Engineer: Which surface does the nanobody cover? The target is an HTH cro/C1-type domain-containing protein from Eubacteriales.

Target sequence: MTDSRKLKAVIIEKGFTQDQIAELIGMSSATFSYKLNNKVEFKASEILIISKVLELTTQQTMDIFFAENVENKSTKLSAST

Starting nanobody: QVQLVQSGGGLVQAGGSLRLSCAASVRISSLQSMGWYRQAPGKQRELVADIFRDGDIIYADSGKGRFTISRDNAKNTVYLQMNRLKPEDTAVYYCHALYTSGGPTLAWGQGTQVTVSS

Structure prediction before any mutation:
Amino acid sequence: MTDSRKLKAVIIEKGFTQDQIAELIGMSSATFSYKLNNKVEFKASEILIISKVLELTTQQTMDIFFAENVENKSTKLSAST
Amino acid sequence: QVQLVQSGGGLVQAGGSLRLSCAASVRISSLQSMGWYRQAPGKQRELVADIFRDGDIIYADSGKGRFTISRDNAKNTVYLQMNRLKPEDTAVYYCHALYTSGGPTLAWGQGTQVTVSS
């Protein structure tokens, strides 16, 4: 589960736009927005690219992309097929 | 202002190999990353491989196990070795660099056609 607020904040803090991040991972801006809003999870390969591009620490990567204590994450997982 | 000049590419039969080169106008150790993207007709540009200044490498799934990215800091050049090429690898291949002097900026090479015939 992605912490959308933390990810948006880091993108802005580093001076990127969401469009630039989407371009860097080979994804449309619409698809990036969909994943950013937890409609679909980021793939491991996408998380790695984003983490390297934004120069995230291991802790930041875990806090942003592996937010296990977020109430919405368990509900979304149970709603898949 | 970073300039990227590509070389390599061309026509090859399926199962063949090609090596792409990309020379930068600046020290590549000062760039956050360099790598390769590709765009097939009617498709969005997609990542192929990235190499970061700390030496970490990321490969897209489509070329994993067949493609190898490497760099030569002394020559300011990044290479993409493509083996066991398939017709679906046919695309225009773009070198890119990410640098952050004065904010994040992406630089792109001119593109090189890779055509894999079956």

Analyst: It covers two helical stretches of the target, around Glu23 and Leu24 and from Leu48 to Val53, plus loop residues Gly15, Phe16 and Glu55. Numbering is sequential along each chain, without an antibody scheme. All structures and binding changes here are computed, not measured. Each mutant is compared with the parent, the best design so far.

Engineer: What happens with Phe52Leu and Pro104Arg in the binder?

Analyst: Phe52, in CDR2, rests against target Lys52, and Pro104, in CDR3, against target Gly15 and Phe16. The pair is predicted to impair binding. No reliable bound arrangement emerges, so new contacts are unknown. Losing either the aromatic face or proline's rigidity could be responsible.

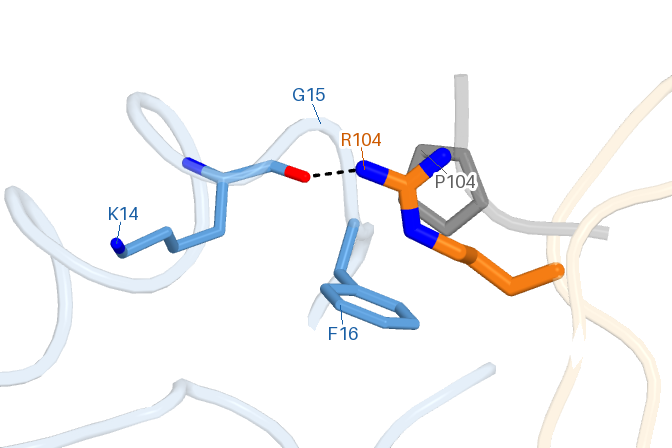
Binder Pro104Arg beside target Lys14, Gly15 and Phe16, with the old side chain gray, the new one orange and target residues blue. In every panel, a dashed line is a polar contact in that particular model; a bond that most other predictions lack is treated as absent in the text.

Engineer: And Gln32Met with Asp54Trp?

Analyst: Gln32, in CDR1, hydrogen-bonds to the backbone of target Val53 and touches Glu55. Asp54, in CDR2, forms a salt bridge with target Lys52. This mutant is a poorer predicted binder. Its placement is uncertain, though methionine cannot donate that hydrogen bond and tryptophan cannot form a salt bridge.

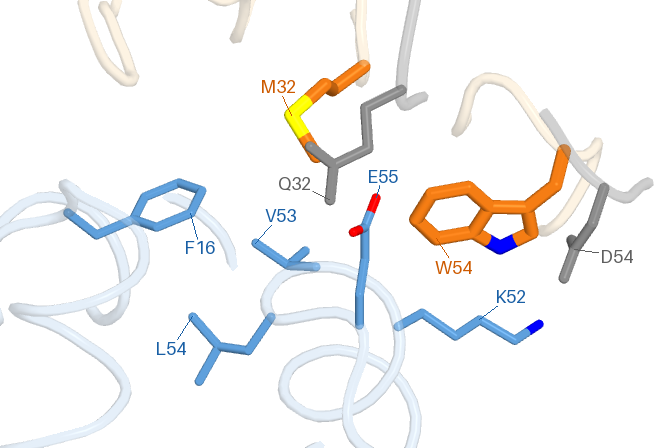
Binder Gln32Met and Asp54Trp near target Lys52, Val53 and Glu55.

Engineer: What about Thr100Arg alone?

Analyst: Thr100, in CDR3, has no stable contact with the target. The mutation is predicted to improve binding, and this mutant becomes the parent. Arg100 hydrogen-bonds to the backbone of target Lys14, probably because its long side chain reaches a carbonyl that threonine cannot.

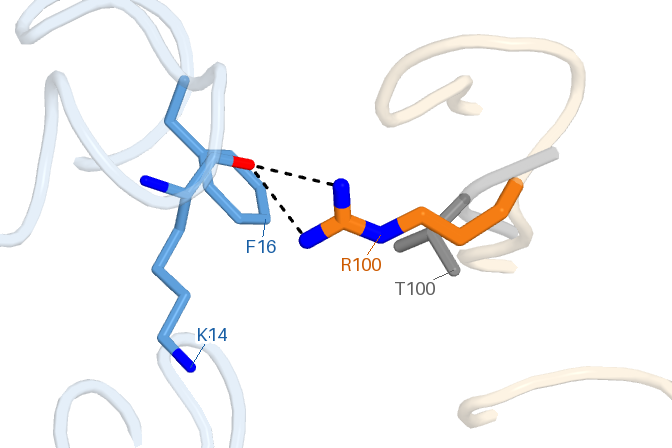
Binder Thr100Arg near target Lys14 and Phe16.

Engineer: How does Tyr59Thr with Leu106Gly fare?

Analyst: Tyr59, in CDR2, makes no lasting target contact, while Leu106, in CDR3, lies against target Glu23 and Leu24. Together they are computed to be strongly unfavorable, and the complex cannot be modelled with confidence. Glycine removes a packing side chain and may loosen the loop, but Tyr59 could also matter structurally.

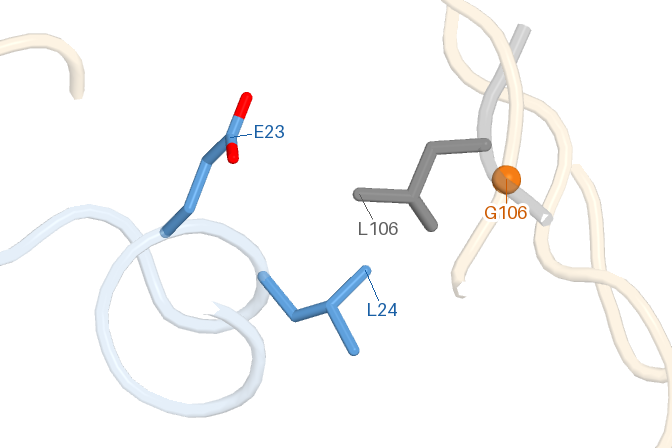
Binder Leu106Gly beside target Glu23 and Leu24.

Engineer: Suppose we take Asp56Arg and Leu98Phe.

Analyst: Asp56, in CDR2, packs against target Lys52 and forms a salt bridge with it. Leu98, in CDR3, contacts target Phe16 and Val53. The combination is predicted to diminish binding. Arg56 only grazes target Leu48 and Lys52, Phe98 adds target Leu24 to its contacts, and binder Gln32 loses its hydrogen bond. A positive charge beside lysine is a plausible cost, as is crowding by the ring.

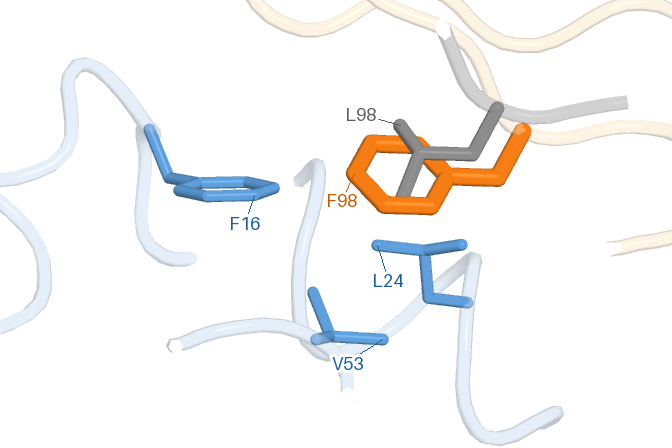
Binder Leu98Phe among target Phe16, Leu24 and Val53.

Engineer: What do Gln32Phe and Phe52Leu do together?

Analyst: Gln32 bonds to the backbone of target Val53, and Phe52 now touches both target Lys52 and Val53. The result is a much poorer predicted binder, with no dependable docking. Both mutants containing Phe52Leu lose ground, suggesting the ring matters, but neither isolates it.

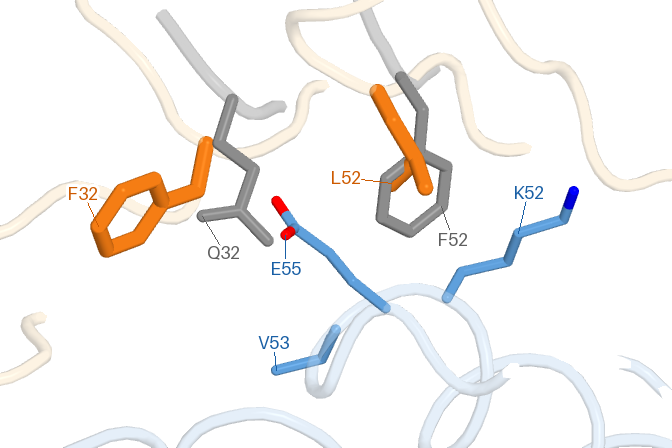
Binder Phe52Leu and Gln32Phe near target Lys52, Val53 and Glu55.

Engineer: And Asp54His with Leu98Ser?

Analyst: Asp54 pairs with target Lys52, and Leu98 covers target Phe16 and Val53. These mutations are predicted to impair binding severely. The binder's position is unresolved, but the pair removes both a negative charge and nonpolar cover, and either loss could hurt.

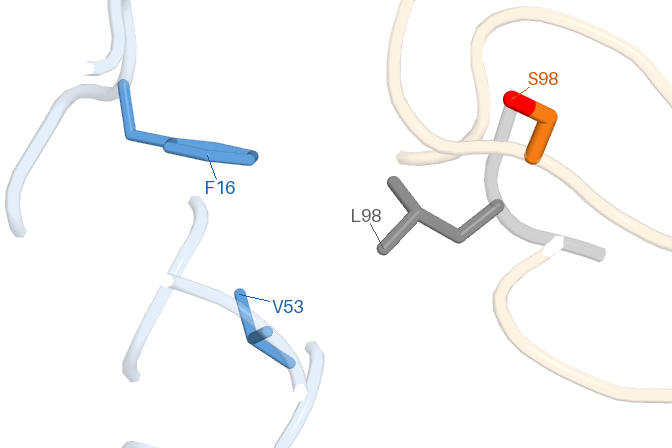
Binder Leu98Ser beside target Phe16 and Val53.

Engineer: How about Phe52Met and Leu98Ile?

Analyst: Phe52 sits on target Lys52 and Val53, and Leu98 on target Phe16 and Val53. The pair is computed to be unfavorable. Met52 retains only Lys52, while Ile98 adds target Leu24. Elsewhere, binder Asp54 loses its salt bridge, Asp56 its packing against Lys52, and Ile58 its contact with target Ile49. Both replacements are hydrophobic, so side-chain shape may govern how CDR2 settles.

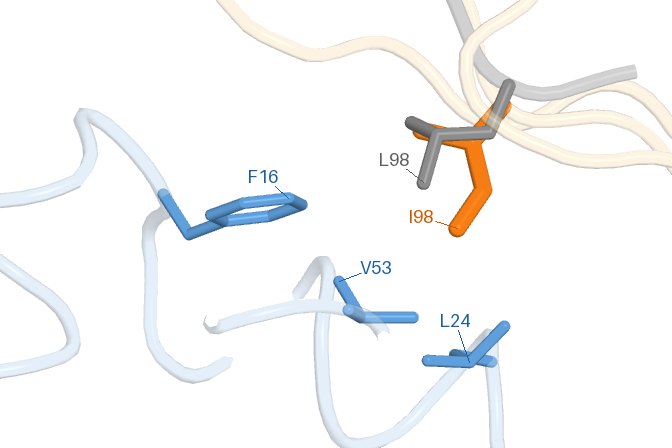
Binder Leu98Ile among target Phe16, Leu24 and Val53.

Engineer: What comes of Ile58His with Arg100Tyr?

Analyst: Ile58, in CDR2, spans target Leu48, Ile49 and Lys52, and Arg100 bonds to the backbone of target Lys14. The changes are predicted to diminish binding. His58 keeps only Ile49, Tyr100 merely brushes target Phe16 and Val53, and binder Gln32 loses its hydrogen bond. Giving up arginine's bond probably costs something, and polar histidine may suit the aliphatic patch less well.

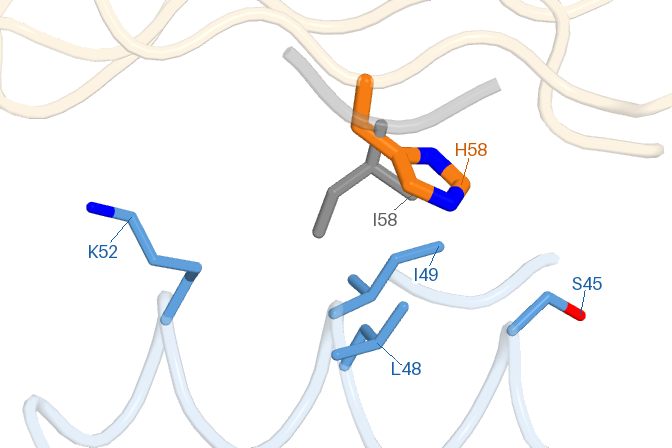
Binder Ile58His near target Leu48, Ile49 and Lys52.

Engineer: And Asp50Leu together with Ser101Tyr?

Analyst: Neither Asp50, in CDR2, nor Ser101, in CDR3, consistently touches the target. This mutant is a better predicted binder and takes over as parent. Leu50 lightly touches target Ile49, Tyr101 makes no steady contact, and binder Leu98 loses target Val53. Replacing a charge beside a hydrophobic surface may help, though a contribution from Tyr101 cannot be excluded.

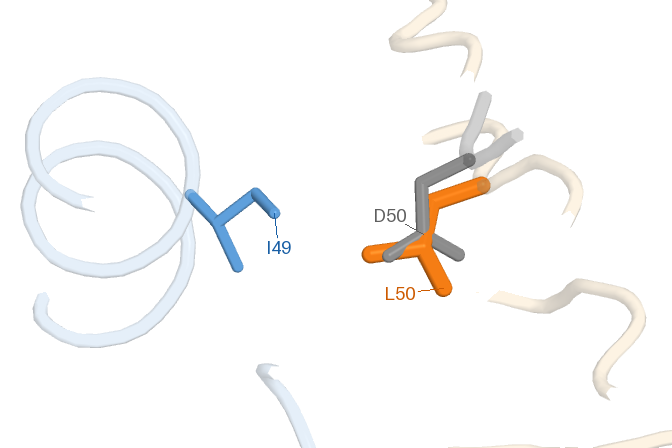
Binder Asp50Leu beside target Ile49.

Engineer: What about Leu50Met and His96Val?

Analyst: Leu50 just reaches target Ile49, and His96, in CDR3, leans on target Leu24 in this parent. The pair is computed to be highly unfavorable. Neither new residue holds a target contact, and binder Leu106 loses a contact with target Gln20. Valine may be too short, or flexible methionine may fit less well than leucine.

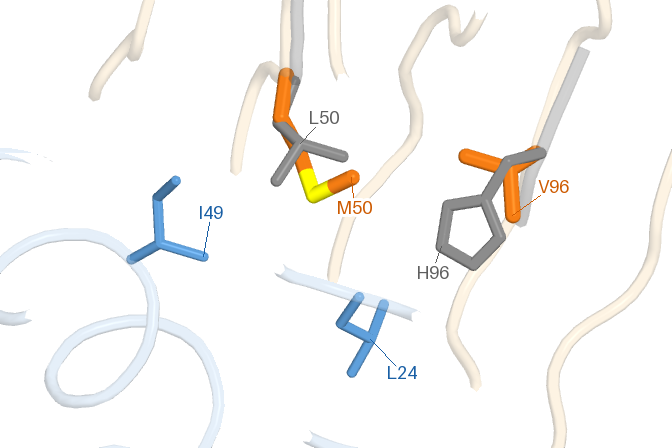
Binder Leu50Met and His96Val near target Leu24 and Ile49.

Engineer: What does Asp56Ser do by itself?

Analyst: Asp56 has its packing and salt bridge with target Lys52. Predicted binding is essentially unchanged, so the parent stays. Ser56 hydrogen-bonds to the same lysine, suggesting that a small neutral polar group can stand in for the charge here.

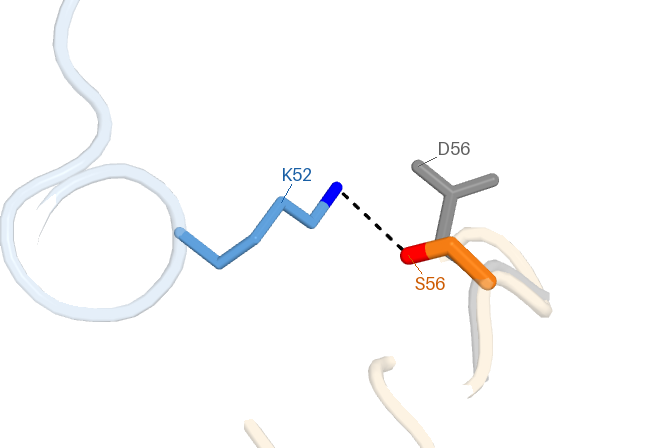
Binder Asp56Ser beside target Lys52.

Engineer: And Gln32Leu alone?

Analyst: Gln32 supplies the hydrogen bond to the backbone of target Val53. The mutation is computed to be about neutral and is not kept. Leu32 has no stable contact, binder Leu98 gains target Leu24, and binder Ile58 loses target Lys52. The bond seems dispensable, which suggests that its loss alone does not explain the earlier setbacks.

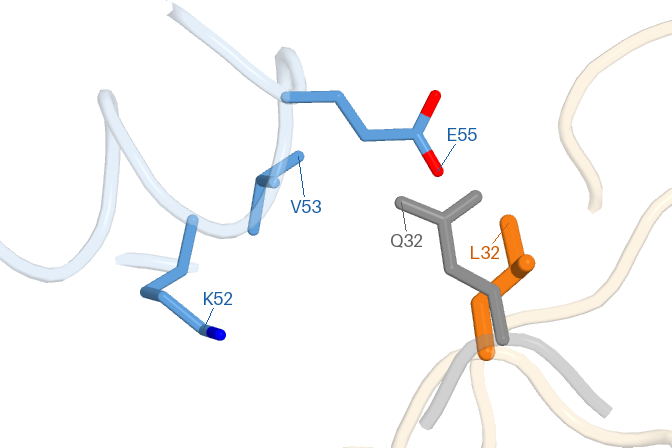
Binder Gln32Leu near target Lys52, Val53 and Glu55.

Engineer: How do Thr105Ile and Leu106Phe compare with the parent?

Analyst: Thr105, in CDR3, has no regular target contact, while Leu106 lies across target Gln20, Glu23 and Leu24. The pair is predicted to boost binding, giving a new parent. Phe106 touches the same residues and Ile105 stays clear of the target, while binder Ile58 loses target Lys52 and His96 loses target Leu24. The ring may cover the helix more fully, but the contacts do not explain the gain or separate the mutations.

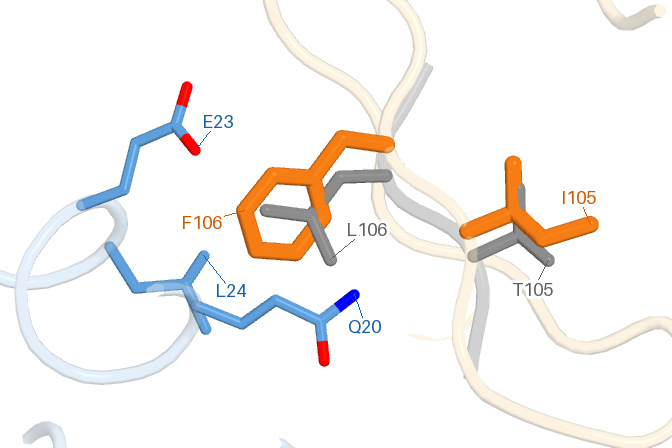
Binder Leu106Phe and Thr105Ile near target Gln20, Glu23 and Leu24.

Engineer: What about Asp56Ser with Phe106Asn?

Analyst: Asp56 pairs with target Lys52, and Phe106 covers target Gln20, Glu23 and Leu24. This is a poorer predicted binder. Ser56 again hydrogen-bonds to the lysine, while Asn106 only skims the helix. Since Asp56Ser was neutral in the previous parent, losing the large nonpolar side chain at 106 is the likelier cause.

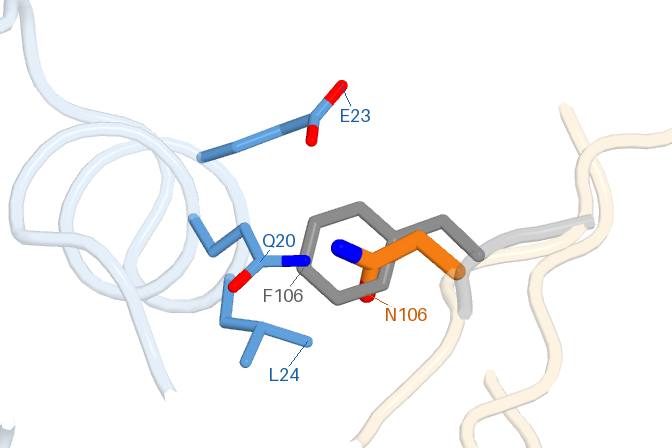
Binder Phe106Asn beside target Gln20, Glu23 and Leu24.

Engineer: And Leu50Phe with Pro104Val?

Analyst: Leu50 now packs against target Ile49, and Pro104 against target Gly15 and Phe16. The mutations are predicted to impair binding sharply. Phe50 contacts target Leu24 instead of Ile49, while Val104 keeps proline's partners. The ring may be too bulky, or CDR3 may need proline's constraint; the contacts alone do not account for so large a drop.

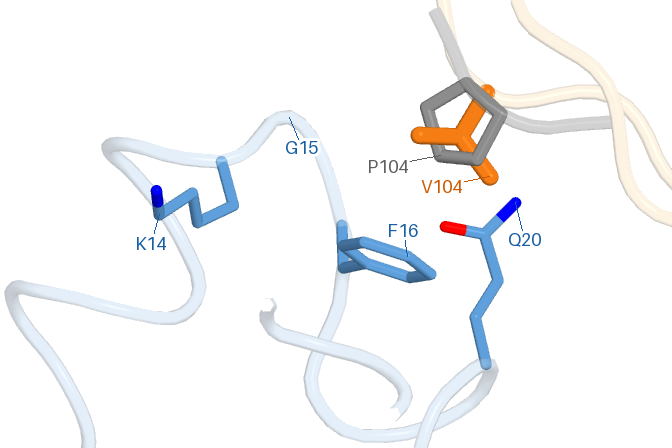
Binder Pro104Val near target Lys14, Gly15, Phe16 and Gln20.

Engineer: Which design comes out best overall?

Analyst: The one carrying Asp50Leu, Thr100Arg, Ser101Tyr, Thr105Ile and Leu106Phe. It is a far better predicted binder than the start, with a confidently modelled interface.

Final sequence: QVQLVQSGGGLVQAGGSLRLSCAASVRISSLQSMGWYRQAPGKQRELVALIFRDGDIIYADSGKGRFTISRDNAKNTVYLQMNRLKPEDTAVYYCHALYRYGGPIFAWGQGTQVTVSS

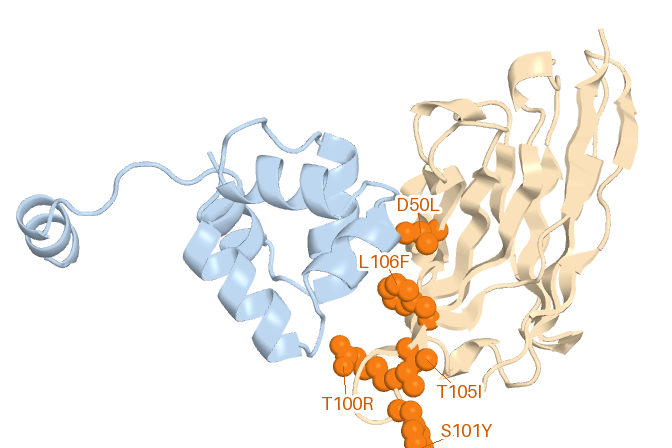
The whole final complex, with the target pale blue, the binder pale orange and side chains that differ from the start as orange spheres.

Engineer: So what does this target want from a binder?

Analyst: The predictions favor nonpolar cover with polar bonds around it. Binder Leu47, Leu50 and Ile58 meet target Ile49, Phe52 covers target Lys52 and Val53, and Leu98 and Pro104 meet target Phe16. Position 106 appears to need a large hydrophobic side chain against the target's Gln20 to Leu24 stretch.

Arginine at binder position 100, reaching the backbone of target Lys14, is the one gain isolated to a single mutation. Binder Asp54 and Asp56 pair with target Lys52, although serine serves at 56, and position 32 tolerates leucine. In the framework, Tyr37, Gln44 and Trp108 hydrogen-bond to target Leu24, Gly26 and Glu23 respectively, though none is varied here.

The predictions disfavor glycine or asparagine at 106, arginine at 56, and the replacements tried for binder Leu50, Phe52, Asp54, Ile58, His96, Leu98 and Pro104, even hydrophobic ones. Those all come from paired mutations, so each individual warning is an inference.